The target is a pyridoxamine 5'-phosphate oxidase family protein from Amycolatopsis.

Target sequence: MVLTKEEREEFLAQPHVGALSVVERPDRAPLVVPIWYQYTPGGELWVRTGPGARKTRAILAAGRFSLLAQRTSPTVRYVSVEGPVTRTEPDSEERSLEMASRYLPPGAAEEFVAYERKELGEHITVFLRPEHWLSADLGPG

Starting minibinder: GLPDFEAMTNSELRAYMEALKADFREKMPIVMSKASPDQQDAFFMIFMLSIGLEDVDVDDNDDD

Here is the predicted structure of the unmutated complex.
Amino acid sequence: MVLTKEEREEFLAQPHVGALSVVERPDRAPLVVPIWYQYTPGGELWVRTGPGARKTRAILAAGRFSLLAQRTSPTVRYVSVEGPVTRTEPDSEERSLEMASRYLPPGAAEEFVAYERKELGEHITVFLRPEHWLSADLGPG
Amino acid sequence: GLPDFEAMTNSELRAYMEALKADFREKMPIVMSKASPDQQDAFFMIFMLSIGLEDVDVDDNDDD
Repeated sequence: MVLTKEEREEFLAQPHVGALSVVERPDRAPLVVPIWYQYTPGGELWVRTGPGARKTRAILAAGRFSLLAQRTSPTVRYVSVEGPVTRTEPDSEERSLEMASRYLPPGAAEEFVAYERKELGEHITVFLRPEHWLSADLGPG
Repeated sequence: GLPDFEAMTNSELRAYMEALKADFREKMPIVMSKASPDQQDAFFMIFMLSIGLEDVDVDDNDDD
């Protein structure tokens, strides 16, 4: 069954591993990669990504992307959202910790953020305005 | 900073990924103790993609 607006927003707000899709070339199917994302109901969706990454170049060139979130238990459910990129920000420790805390247990998120800052390159934060939605709940798997 | 992944050979990229996995295991004991092996693999994959290591798996090489 199609989700209500509240149901789809609350589902997307949960820390599912997203599938990001972006048109990279007009003669090829979109680039699709897994990604962590953040979303708060009523707000913009955002991702952190390396500024030189292939997906980042494609996202900024296309000016839009889509994100699919899904689960298989307790019911099979998906939400897909797409829209324009509205802005980017330089990375910050605050954004890094917020994202890591969605997907990692307490303590582990802080450890990862410290590792990322010391050992790995900077990221940027890319924001999407949700414009078009698809959703369904298909019942128990 | 990060190396220029697009300039690396497949052998160099493989060696870099293995060294990074070993470094993760050494330097993130809380992640290693609290996450299952499957969660650690998923985390590593997502993290590698977030820093741009997906260029290792560029499928467009066949168009050349």

Every structure and outcome here is computed, by predicting and comparing interfaces, and none is measured.

## Step 1: Position 6

We begin with Glu6→Ser in the binder, which is computed to be neutral. This loop glutamate forms a salt bridge with target Arg57, while serine finds no lasting partner. A few contacts elsewhere also disappear, including a close approach between like charges. The bridge seems dispensable, and the starting design remains our reference.

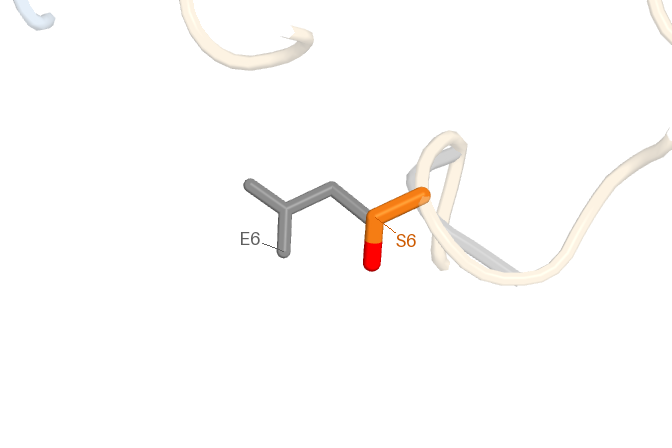
Glu6→Ser, with the old side chain gray and the new one orange; target residues are blue in close-ups, but none is near enough to appear here. Here and below, any dashes link polar atoms that lie close in one sampled model; only those that persist from model to model count as bonds in the text.

## Step 2: Positions 24 and 49

Together, Phe24→Met and Leu49→Ser are computed to be strongly favorable. In the binder's first helix, phenylalanine only grazes target Tyr115, whereas flexible methionine settles against it. In the third helix, serine keeps leucine's contacts with target Pro34 and Lys55 and adds a hydrogen bond to the Pro34 backbone, although some hydrogen bonding is lost elsewhere. Either edit could explain the gain, and we carry both into the new reference.

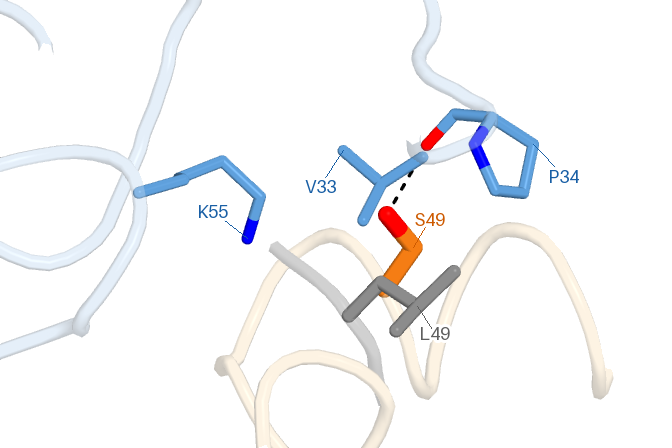
Leu49→Ser beside target Val33, Pro34 and Lys55.

## Step 3: Positions 6 and 30

Next come Glu6→Gln and Ile30→Arg, a pair computed to be unfavorable. Glutamine gives up the bridge to target Arg57. Arginine, in the second helix, still lies against target Ala108 and Glu111 and also reaches Gly107, but binder Lys34 leaves target Pro105. Since losing the bridge is tolerated in step 1, suspicion leans toward the arginine.

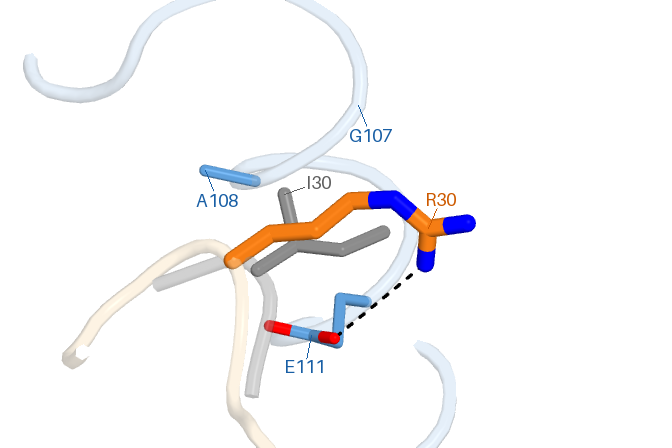
Ile30→Arg with target Gly107, Ala108 and Glu111.

## Step 4: Positions 28 and 30

Combine Met28→Tyr with Ile30→Phe, and the result is computed to be strongly unfavorable. In the reference, binder Met28 nestles among target Glu111, Phe112 and Tyr115, while Ile30 rests against target Ala108 and Glu111. The variant cannot be placed reliably, so its contacts are unknown. Two rigid rings may be too much for this surface.

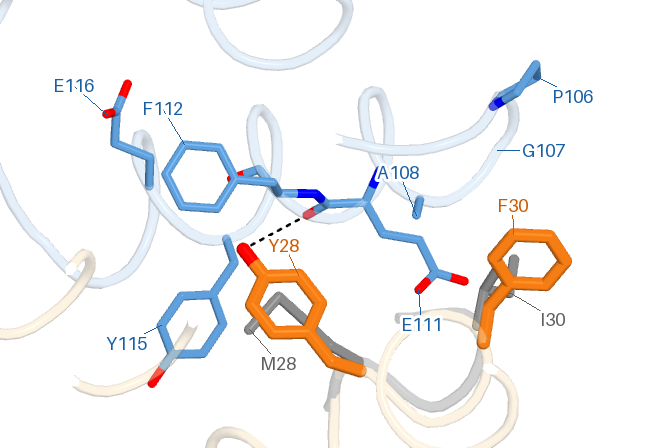
Met28→Tyr and Ile30→Phe near target Ala108, Glu111, Phe112 and Tyr115.

## Step 5: Positions 6 and 27

Glu6→Asp with Lys27→Ile is also computed to be strongly unfavorable, and again the binder's placement is uncertain. Binder Lys27 ordinarily lies along target Tyr115 and pairs its charge with target Glu119. Isoleucine cannot supply that charge, which seems a likelier cause than shortening the acid at position 6, though the edits are not separated.

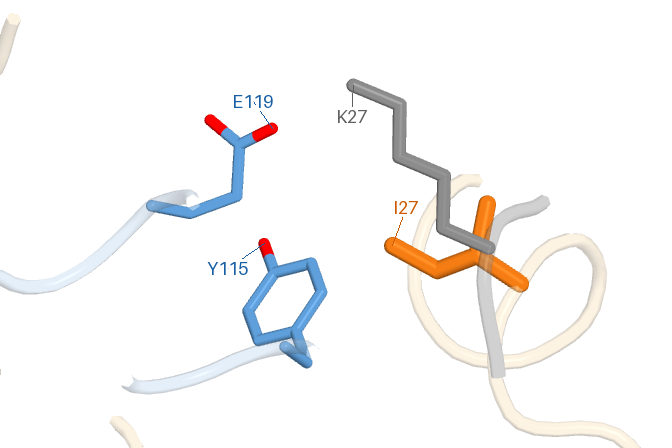
Lys27→Ile beside target Tyr115 and Glu119.

## Step 6: Positions 31 and 49

Now take Val31→Asn and Ser49→Met, which are computed to be unfavorable. Asparagine adds hydrogen bonds from the second helix to target Ala108 and Glu111, while methionine forfeits serine's bond to the target's Pro34 backbone. Binder Met28 also loses target Phe112, and binder Phe43 loses target Trp36. The new polar contacts apparently fail to repay these losses.

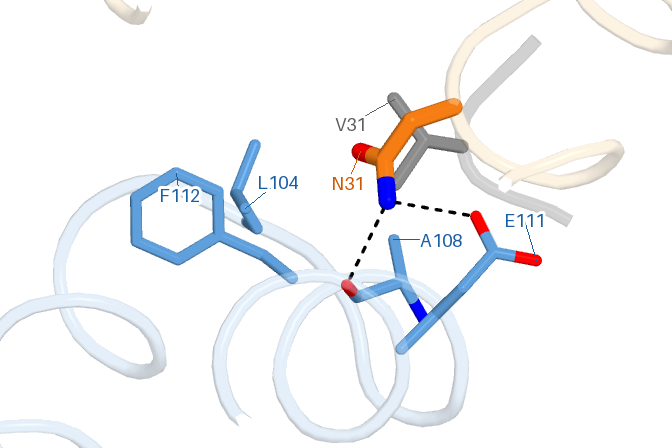
Val31→Asn among target Leu104, Ala108, Glu111 and Phe112.

## Step 7: Positions 20 and 55

The effect of Leu20→Arg plus Asp55→Arg is computed to be neutral, so the reference stands. In the first helix, Arg20 hydrogen bonds to target Tyr115, which leucine hardly reaches, and bridges to Glu119. In the binder's tail, Arg55 abandons aspartate's network with target Arg54 and Lys55, as we might expect among positive charges. Gain and loss may cancel, or both may matter little.

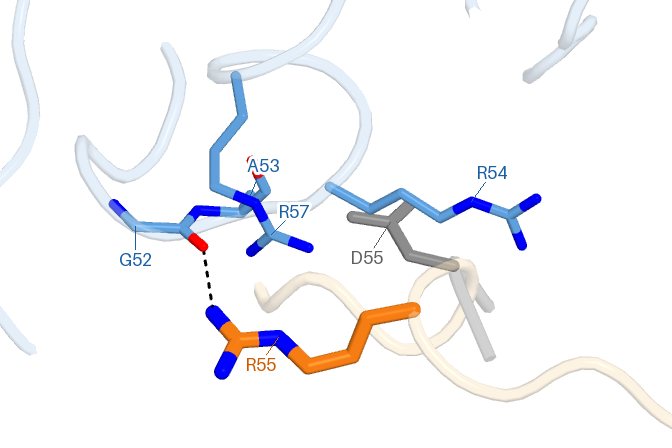
Asp55→Arg near target Gly52, Ala53, Arg54 and Arg57.

## Step 8: Positions 29 and 47

With Pro29→Thr and Phe47→Tyr, the change is computed to be strongly unfavorable. Binder Pro29 only brushes target Glu111, but Phe47, in the third helix, sits against target Phe112, Tyr115 and Leu120. No trustworthy arrangement emerges for the variant. A hydroxyl could be costly in that hydrophobic patch, or removing proline could alter the start of the second helix.

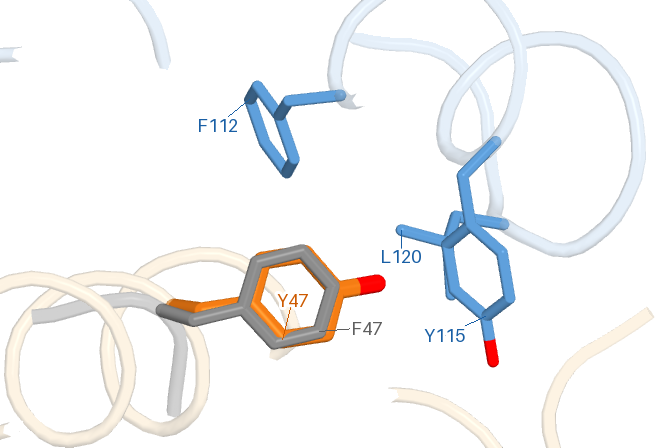
Phe47→Tyr with target Phe112, Tyr115 and Leu120.

## Step 9: Positions 55 and 56

Back in the tail, Asp55→Asn and Val56→Glu are computed to be neutral, and neither is kept. Asparagine largely lets go of target Arg54 and Lys55, while glutamate turns a marginal contact into a salt bridge with target Arg28. Perhaps this basic patch accepts negative charge from more than one position.

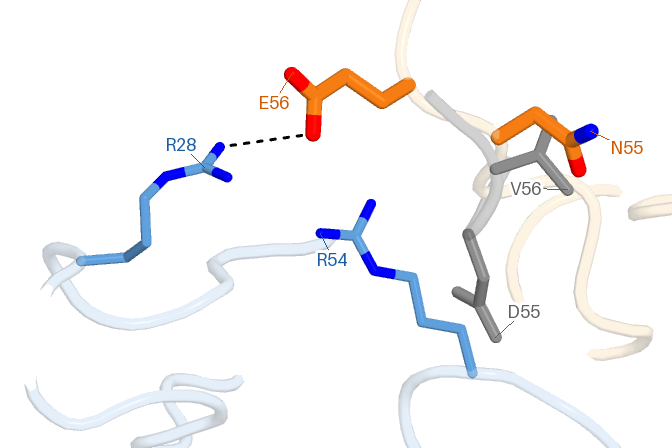
Asp55→Asn and Val56→Glu near target Arg28 and Arg54.

## Step 10: Positions 2 and 29

Leu2→Ile and Pro29→Lys are jointly computed to be unfavorable. Near the binder's amino terminus, isoleucine touches target Leu120 just as leucine does. Lysine, which has the backbone NH that proline lacks, gains a backbone hydrogen bond to target Glu111. These contacts do not explain the decline.

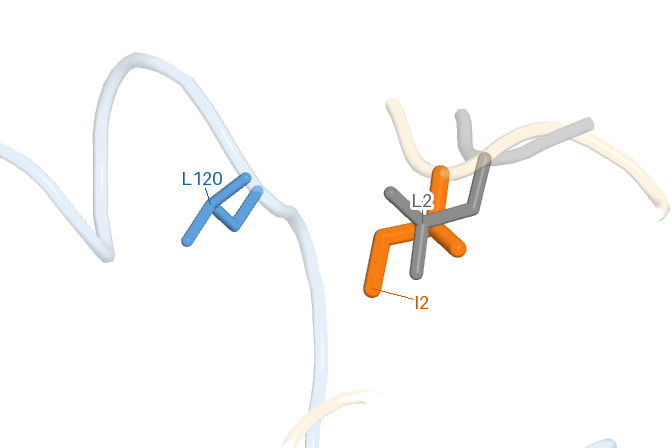
Leu2→Ile beside target Leu120.

## Step 11: Positions 47 and 57

Two tryptophans, Phe47→Trp and Asp57→Trp, are computed to be unfavorable. The larger ring at 47 retains target Phe112 and Leu120 but loses Tyr115. In the tail, replacing Asp57 removes salt bridges to target Arg28 and Arg54, with nothing stable in their place. Either added bulk or lost charge could be responsible.

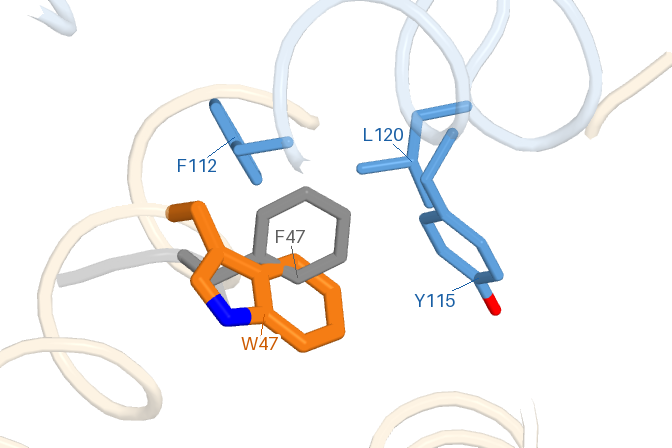
Phe47→Trp with target Phe112, Tyr115 and Leu120.

## Step 12: Positions 34 and 57

Pairing Lys34→Ile with Asp57→Lys is likewise computed to be unfavorable. Isoleucine preserves the second helix's contact with target Pro105. Lysine at 57, however, loses the bridges to target Arg28 and Arg54 and carries the same charge as they do, making that reversal the more plausible cause.

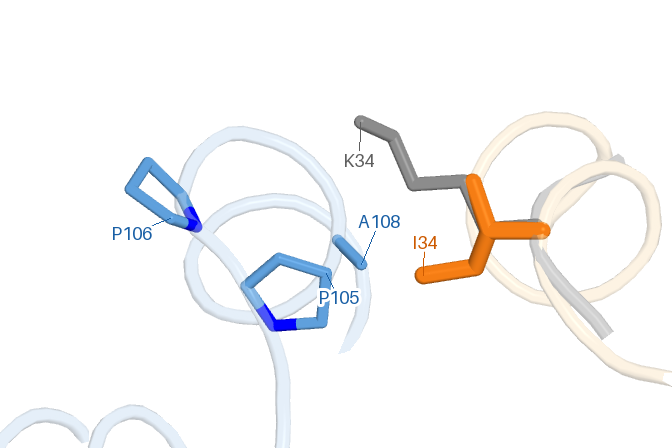
Lys34→Ile near target Pro105, Pro106 and Ala108.

## Step 13: Positions 46 and 57

Here Ile46→Tyr accompanies Asp57→Trp, and the outcome is computed to be unfavorable. From the third helix, isoleucine fits against target Val17, Pro34, Ile35 and Trp36; tyrosine keeps only Ile35 and Trp36. Binder Ser49 also stops leaning on target Pro34. Because the tail's bridges at 57 vanish too, we cannot blame tyrosine alone.

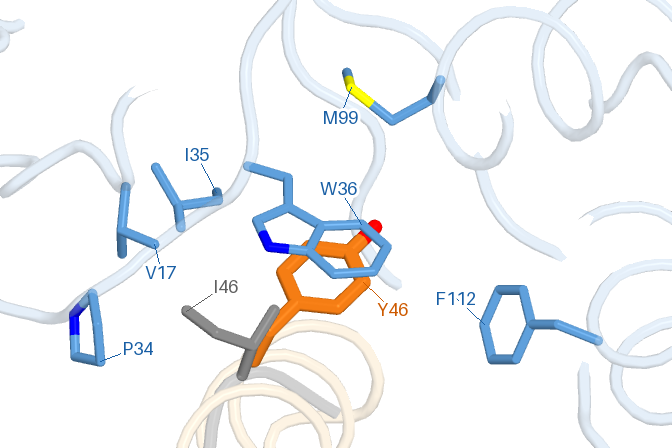
Ile46→Tyr among target residues including Val17, Pro34, Ile35 and Trp36.

## Step 14: Position 47

On its own, Phe47→Val is computed to be strongly favorable, and it joins the reference. Valine keeps target Phe112 and Leu120 while giving up Tyr115, and binder Ile46 loses target Val17. In exchange, binder Ser50 hydrogen bonds to target His123 and the Gly50 backbone, and binder Lys34 to the target's Pro106 backbone. The smaller side chain may let the helix seat better, so that its neighbors benefit.

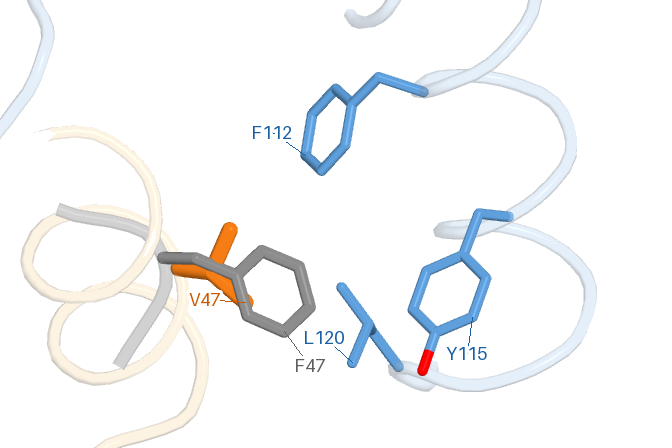
Phe47→Val with target Phe112, Tyr115 and Leu120.

## Step 15: Positions 35 and 54

Two loop edits, Ala35→Leu and Glu54→Leu, are computed to be favorable, and both go forward. Alanine has no consistent partner, whereas Leu35 reaches target Leu104. Leu54 only skims target Val33 and Pro34, much as glutamate skims Pro34. Binder Glu6 and Asp57 also gain contact with target Arg54. The new hydrophobic contact at 35 is an appealing explanation, but it is not tested alone.

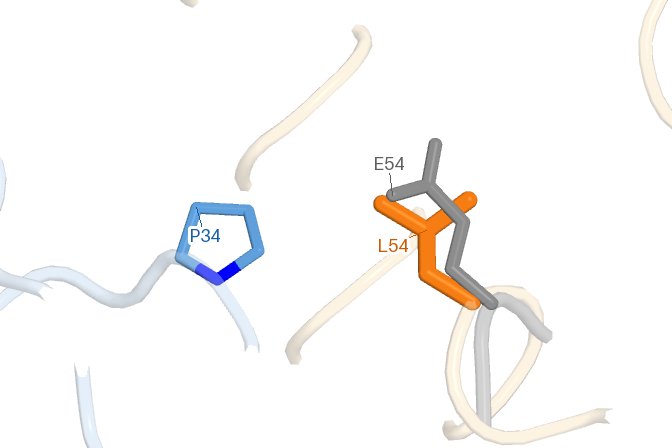
Glu54→Leu beside target Pro34.

## Step 16: Position 28

Met28→Tyr, this time by itself, is computed to be strongly unfavorable. Tyrosine still meets target Glu111 and Tyr115 but loses Phe112, and binder Asp55 drops a hydrogen bond to the target's Arg54 backbone. Methionine probably bends into a space that a flat ring cannot fill. This edit may also account for much of the loss in step 4.

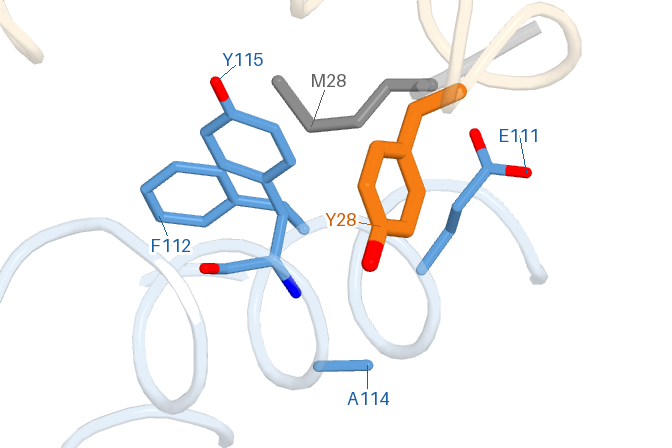
Met28→Tyr with target Glu111, Phe112, Ala114 and Tyr115.

## What this target wants

The best design is the reference from step 15, carrying Phe24→Met, Ala35→Leu, Phe47→Val, Leu49→Ser and Glu54→Leu. Relative to the start, this set is computed to be strongly favorable, and its interface is predicted with confidence.

Final sequence: GLPDFEAMTNSELRAYMEALKADMREKMPIVMSKLSPDQQDAFFMIVMSSIGLLDVDVDDNDDD

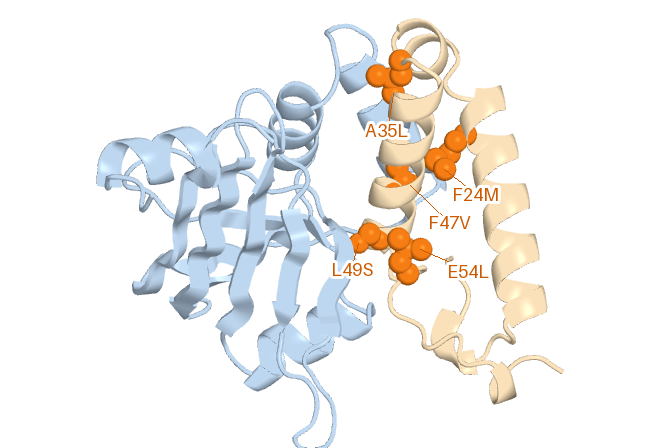
The final complex, with the target pale blue, the binder pale orange and side chains that differ from the start as orange spheres.

The predictions favor hydrophobic side chains sized to fit around target Phe112, Tyr115 and Leu120. The clearest evidence is for flexible methionine at binder position 28 and compact valine at 47. Binder Phe43 and Ile46 extend this surface to target Trp36, while Met24 and Leu35, each supported only within a pair of edits, reach target Tyr115 and Leu104 respectively.

Around that core, the predictions favor small polar residues at binder positions 49 and 50 that bond to the target backbone, lysine at 27 facing target Glu119, and an acid at 57 facing target Arg28 and Arg54. The binder's charges at 6 and 55 look more negotiable.

They argue against tyrosine at 28 and, less directly, against large rings at 46 or 47 and removal of the charge at 27 or 57. Extra hydrogen bonds appear to help when the core around target Phe112 stays intact.